User: The target is bacterial glucokinase: MSEYALVGDIGGTNARLALVKPGHVELEHIRTLPCAEFDNLDAACNAYLADAGLSGVTRACLAFACPVQDEQIRMTNNHWAFSRSAMQHTLGLDQFRLLNDFTAMALGMLHVQPHELVAIGGGESLAGSTRLVIGPGTGLGVSALVPAGDEWVPLSTEGGHVSFAPTDELEIAIWRSLRDQFGRVSVERILCGQGLVNLYQAIAHYRSLPARLTRPAEVTAAGLAGDPLAEEALARFCRILGEQAGDAVLTVGARGGVYLCGGILPRMQEFLLSSAFREGFEAKGRFNGYMTKVPVWLCTAEYPGLLGAAAGLDNSRVQG

The starting minibinder is: MSEKQRALYAVYRAKYRLRKRLREEFLDWAANSPNFTDEDRERFIEFRQEVNEFFSEELEEIAR

Here is the predicted structure of the unmutated complex.
């Protein structure tokens, strides 16, 4: 009966759930459930399985937007909290794997289709080499994929919280503005949704122009529509993302390539392609030639986190 | 890169350089012009959309 396993990508607002046959990553019966409509994870999963007409599912791999290393799981941005062993028992699971959401995102990159990857320069991927995964969204996710035999080890990192390193006079002015506001300037202060607002406001201050926009969606939309100040913020966002991705490649030896992912970048794909992303990425002095060979891909897949949860179900290198 | 991807990249670079130069000139002018109005900003935005449309036509032709 239960040839299927349950996979999921659980955020603060929505729980995305699907079914897979173990050993495969083809997602079936994808549903998005509002977390607010359910008292806890078990209620949502049971409602989903009832909707799918399934019983006897004994394996699950779920990605969460929160820390997952402890026995007690508490969602950062909603009311769900549970003991992992108690929840496993309640759901009747023989296998219950929990992943951090960006760890699942990273694993998912290995399973997207070729048409879901948009090339952003570089050469051929170096076979058998580390790959970087980086994605601005509500925050900045940074991970890597290290090959190990027939499998990949996803590196869990907090690479969004490293220090921002300004590279020219404008970026120094941005850094000073953000330092005065926040004390320490991590790259996440810039490379995320709210970070785009921070950047817009710092640039406005530098130019002595009014900063009328206050929300991430406003800045993105205005910049794409051609508002000069908002567009400068988007342009610099892309360059700084390139600078940071390049530094990360040098740090982890990601000669295999870089996946760009997350919810922000696909909405501005053409802008990114016509930006200074590669210029920032490659500007590594004597290592410019090293960087020009490294391919970068924008992931446009609809459910990369769910693909990652499916891949995590059978990956022996994943803790959880 | 393929020959098609090199052509697309060349258009992307040209678009980037032109839009950046025009944007910087406008922002410098706005910061130094006490008579700058919202109407001036809207007219500049309209012009930038025309530039964007020109490059979009070039990109579509190459992508075909």

Reply: All structures and binding changes described here are computed predictions, not laboratory measurements.

User: Tell me what R41→W does to affinity for the target.

Reply: It raises predicted affinity, and this variant becomes the reference. On the binder's second helix, R41 forms a salt bridge with target D227 and touches P228, but sits near the target's positive R212. W41 hydrogen-bonds to D227 and lies against D227, P228 and L229. Removing charge repulsion while covering more nonpolar surface probably explains the gain.

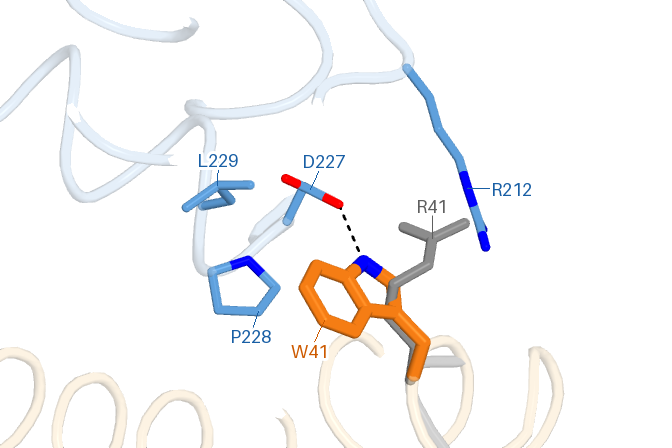
R41→W, with the old side chain gray, the new one orange, and target R212, D227, P228 and L229 blue. Dashes in these pictures mark polar contacts in a single prediction; the description keeps to bonds found in a majority of the models.

User: If D38→E were made, would binding suffer?

Reply: No, it is predicted to hold steady, and the reference stays. D38, on the second helix, pairs with target R212, whereas the longer glutamate finds no stable partner. That salt bridge may matter little, or a new one between binder K15 and target E270 may compensate.

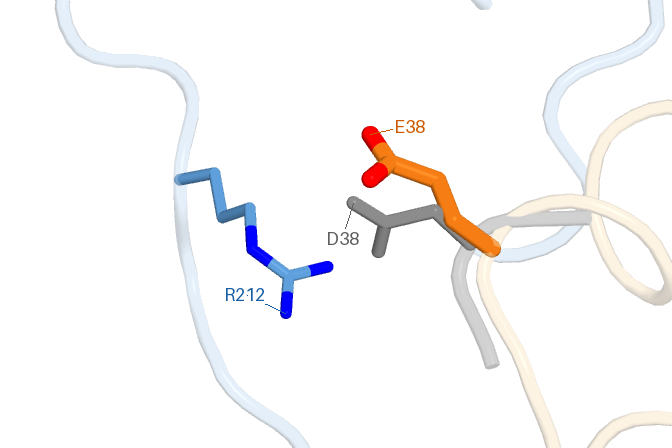
D38→E beside target R212.

User: Could R19→P with R23→K boost binding?

Reply: No, the pair is expected to reduce it. Both first-helix arginines form salt bridges with target E231, and R23 also rests against target P228 and E232. P19 makes no lasting contact, and K23 only grazes those residues. Proline can also distort a helix, but either change could be responsible.

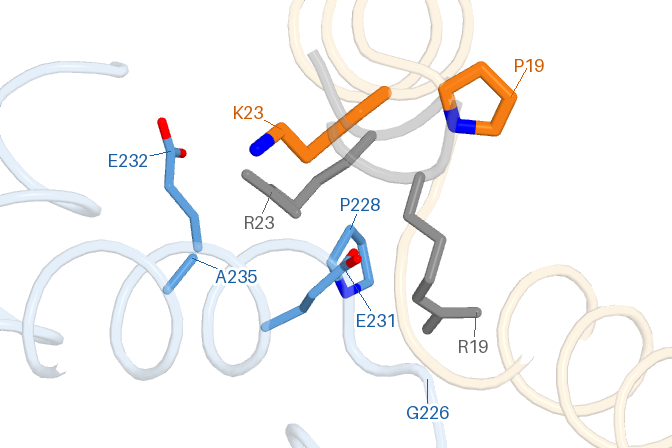
R19→P and R23→K near target P228, E231 and E232.

User: Is the variant with R23→H and Q49→F worse at binding than the reference?

Reply: Yes, far worse in the prediction. It replaces an arginine paired with target E231 and a second-helix glutamine that hydrogen-bonds to the backbone of target A225. The binder cannot be placed reliably, so the new contacts are unknown.

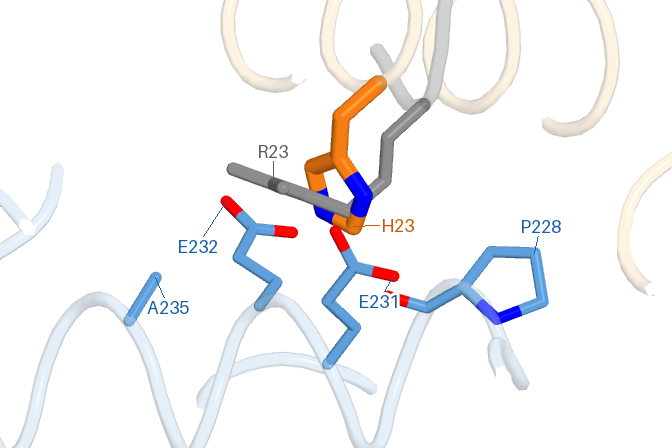
R23→H with target P228, E231, E232 and A235.

User: Is R13→K with R23→Y predicted to strengthen or weaken binding?

Reply: It is predicted to weaken it greatly. In the reference, first-helix R13 pairs with target E279, and R23 with target E231. No dependable bound structure emerges. Lysine keeps its position's charge while tyrosine does not, which casts suspicion on position 23 without isolating it.

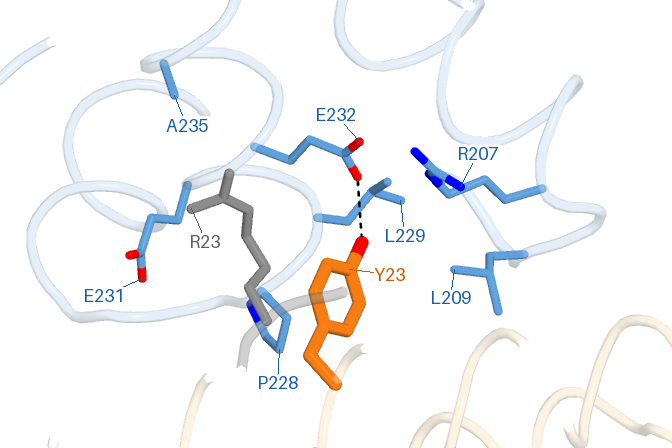
R23→Y among target P228, L229, E231 and E232.

User: What do R13→L and I45→L together do to affinity?

Reply: They lower predicted affinity sharply. L13 loses the salt bridge to target E279. On the second helix, L45 meets target G226 and D227 as isoleucine does, but binder R48 loses contact with G226, and binder Q49 loses its hydrogen bond to target A225.

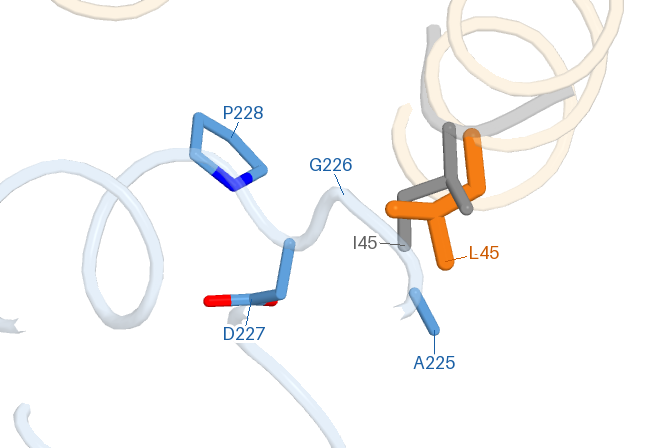
I45→L against target A225, G226, D227 and P228.

User: If I45→L were made alone, would binding suffer?

Reply: Yes, predicted binding suffers badly even with R13 intact. Leucine again reaches target G226 and D227, and binder R48 and Q49 lose the same contacts. Leucine branches farther from the backbone than isoleucine, and that shape may keep the helix from seating against this target loop.

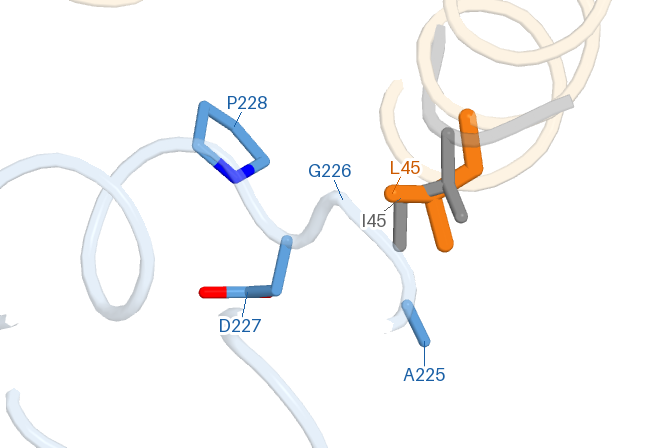
I45→L beside target residues A225 through P228.

User: Could K15→R with L59→R boost binding?

Reply: No, modelled binding falls. First-helix K15 lies against target S274, which R15 only brushes. Position 59, on the second helix, has just a glancing contact with target E270 as either residue. Neither arginine gains a salt bridge, but these small differences do not clearly explain the decline.

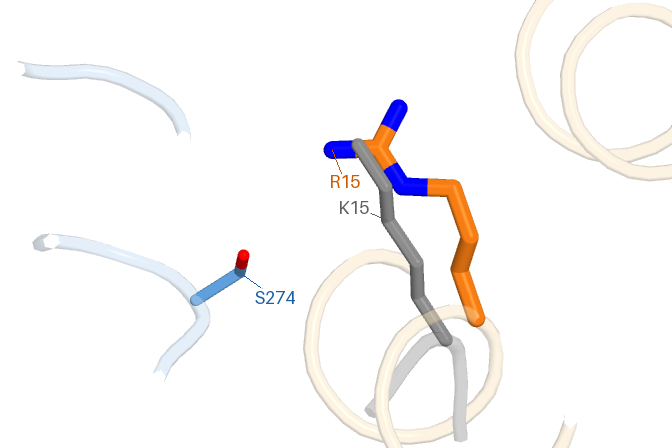
K15→R next to target S274.

User: Is the variant with Y12→R and I45→T worse at binding than the reference?

Reply: No, it is predicted to be better, and both changes join W41 in the new reference. First-helix R12 keeps tyrosine's contacts with target L273 and S274 and adds a salt bridge to E270. T45 retains target G226 but gives up D227, while binder R48 gains a hydrogen bond to the G226 backbone and W41 reaches target L209. The new charge pair may help, as may threonine's compact, isoleucine-like branching, but their shares cannot be separated.

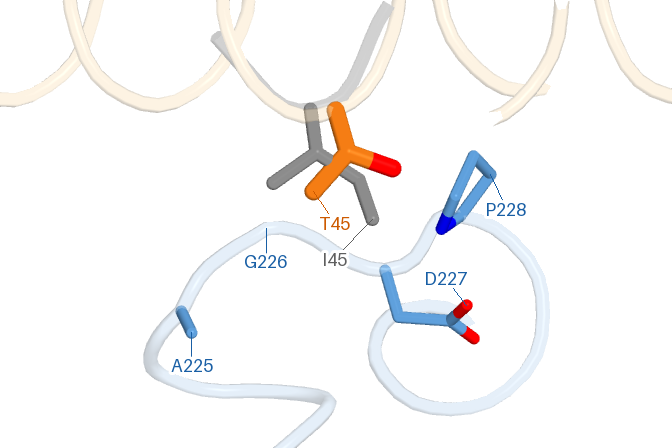
I45→T with target A225, G226, D227 and P228.

User: Should A31→L with T45→S strengthen or weaken binding?

Reply: The prediction is much weaker binding. First-helix A31 sits against target L209, while the bulkier L31 only skims R207 and S208. Serine lacks threonine's methyl group and makes only faint contact around target G226. Binder L27 also loses target L209 and E232. Too much bulk at 31, too little at 45, or both could be the cause.

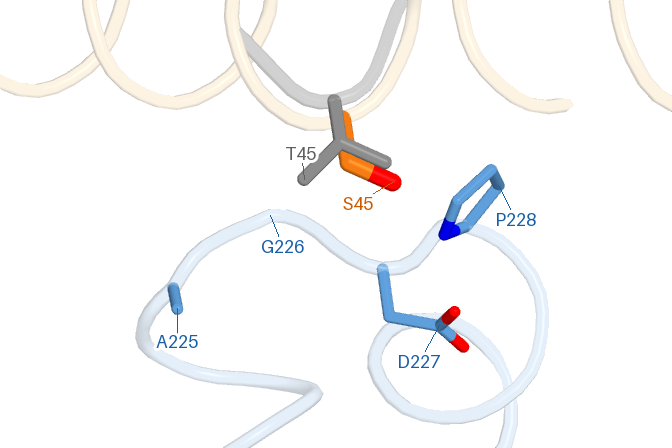
T45→S near target A225, G226, D227 and P228.

User: Tell me what D38→E does to affinity in the current reference.

Reply: It leaves predicted affinity about unchanged, so D38 stays. This time glutamate preserves the salt bridge to target R212. A level result both with and without that bridge suggests it contributes little.

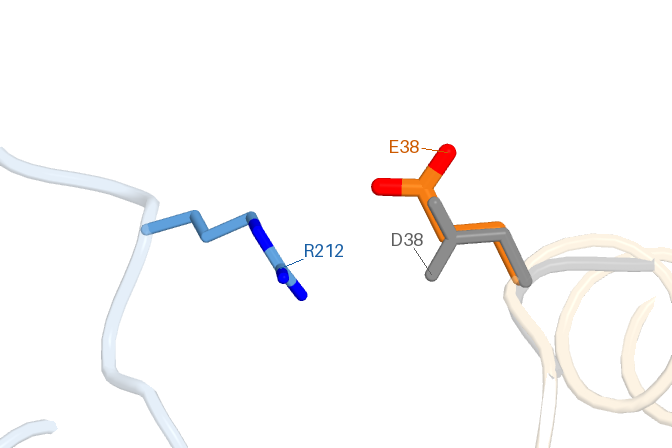
D38→E and target R212.

User: If F26→L and T45→S were made, would binding suffer?

Reply: Yes, computed binding drops steeply. First-helix L26 still touches target P228, as phenylalanine does, but S45 loses its hold on target G226. Binder W41 also loses target L209 and its hydrogen bond to D227, and binder D38 parts from target R212. Serine now appears in two large declines, which is suggestive, though neither tests it alone.

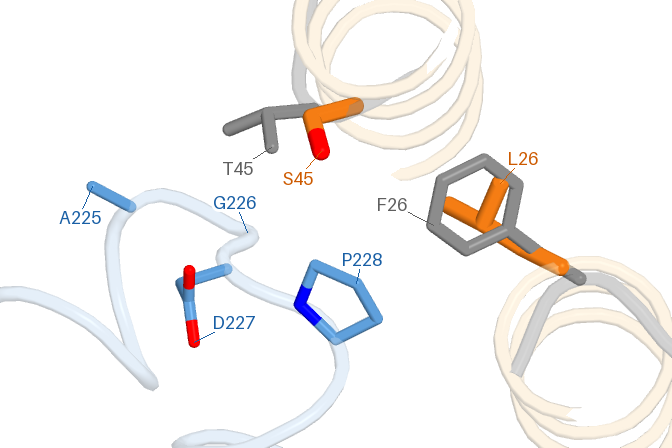
F26→L and T45→S around target G226, D227 and P228.

User: Could L27→W boost binding?

Reply: No, it is expected to reduce it. First-helix L27 nestles among target R207, L209, P228, L229 and E232. Tryptophan keeps these neighbors and adds a hydrogen bond to E232. However, binder R19 loses its salt bridge to target E231, and R23 no longer lies against P228 and E231. The large ring may displace contacts worth more than those it adds.

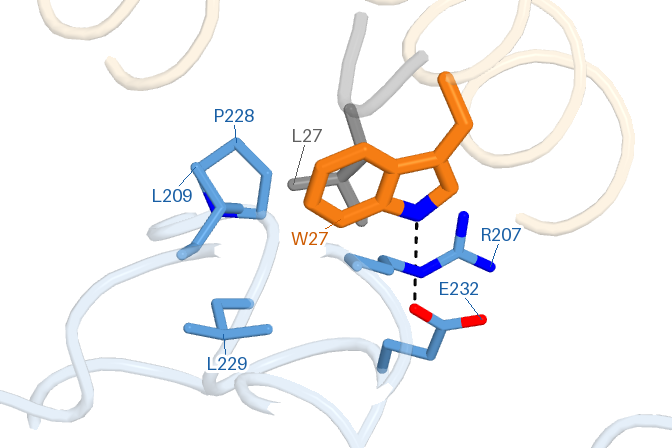
L27→W among target R207, L209, P228, L229 and E232.

User: Is the variant with R13→Q and W41→R worse at binding than the reference?

Reply: Yes, it is predicted to be far worse. R13 bonds to target E279 and the S275 backbone, while W41 covers target L209, D227, P228 and L229. The variant's placement is too uncertain to assign contacts. Losing tryptophan plausibly contributes, given its earlier benefit, but so could losing the charge at 13.

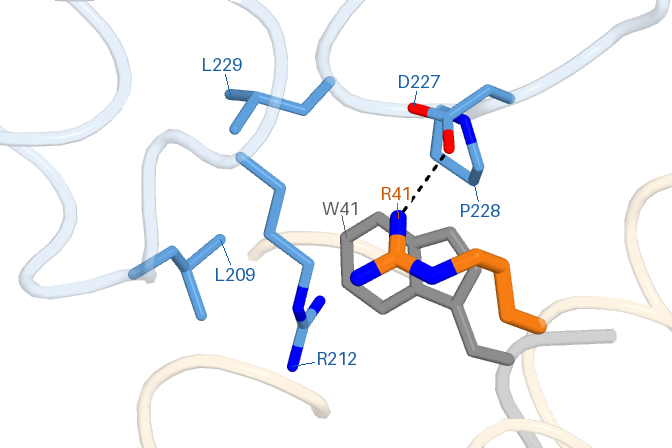
W41→R with target L209, R212, D227, P228 and L229.

User: Is R48→M predicted to strengthen or weaken binding?

Reply: It is predicted to strengthen it, and M48 enters the reference. Second-helix R48 forms a salt bridge with target E231, hydrogen-bonds to the G226 backbone and touches P228. Methionine only grazes G226 and E231, while binder F36 replaces W41 against target L209. These contacts do not explain the gain. One possibility is less crowding of positive charge, since binder R19 and R23 already engage E231.

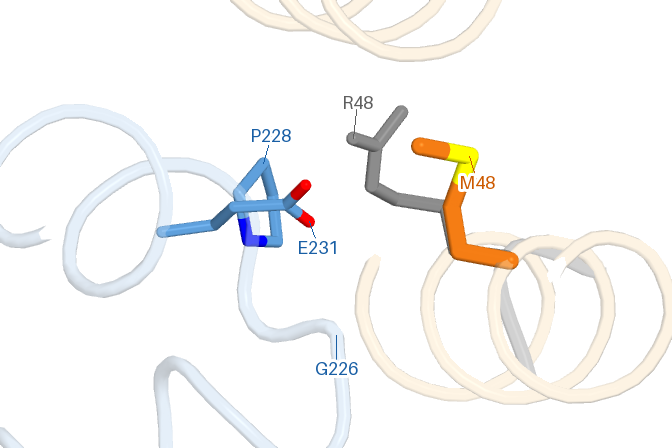
R48→M near target G226, P228 and E231.

User: What does F26→I do to affinity?

Reply: Predicted affinity stays about the same, and the reference keeps F26. Both side chains rest on target P228. Binder R23 gains a salt bridge to target E232, while binder F36 and F44 lose target L209 and P228, respectively, so the shifts may cancel.

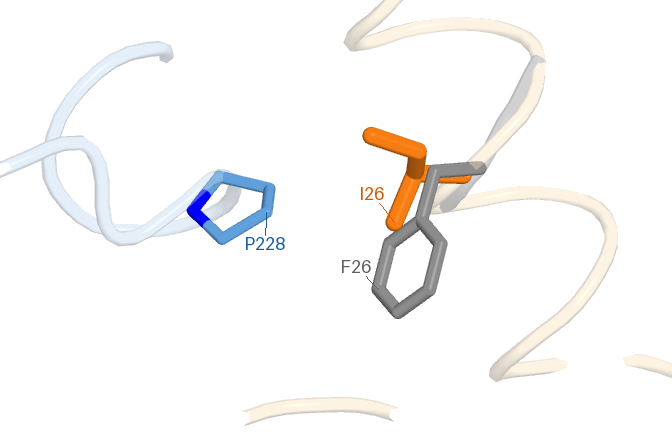
F26→I beside target P228.

User: Which design is best overall?

Reply: The variant carrying Y12→R, R41→W, I45→T and R48→M is predicted to bind far better than the start, with a confidently modelled interface. Its sequence is: MSEKQRALYAVRRAKYRLRKRLREEFLDWAANSPNFTDEDWERFTEFMQEVNEFFSEELEEIAR

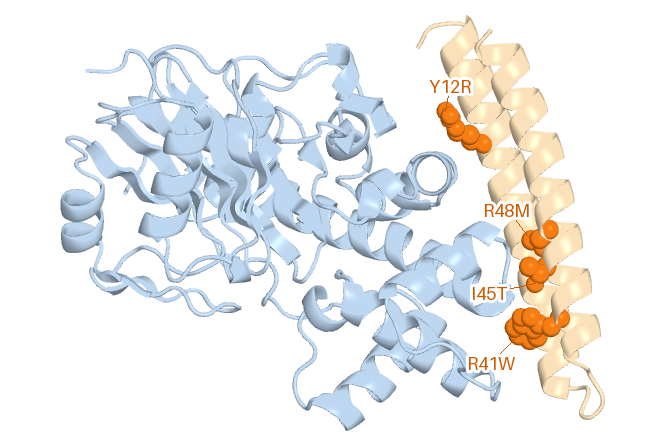
The whole final complex, with the target pale blue, the binder pale orange, and side chains that differ from the start as orange spheres.

User: What does this target want from a binder?

Reply: The predictions favor nonpolar cover over target L209, P228 and L229, supplied by binder F26, L27, A31, F36, W41 and F44. Tryptophan suits position 41 better than arginine, position 26 accepts phenylalanine or isoleucine, and position 27 prefers leucine to tryptophan.

They also favor first-helix arginines facing the target's glutamates: R12 with E270, R13 with E279, and R19 and R23 with E231, although that evidence comes from paired changes. Not every salt bridge is needed, since methionine outperforms arginine at 48 and either acidic residue serves at 38.

Against the target loop at A225 and G226, the favored designs keep the hydrogen bond from binder Q49 and a residue at 45 that branches near the backbone, threonine or isoleucine. The predictions argue against leucine there and, less conclusively, against serine at 45, proline at 19, extra bulk at 31 and replacing R23.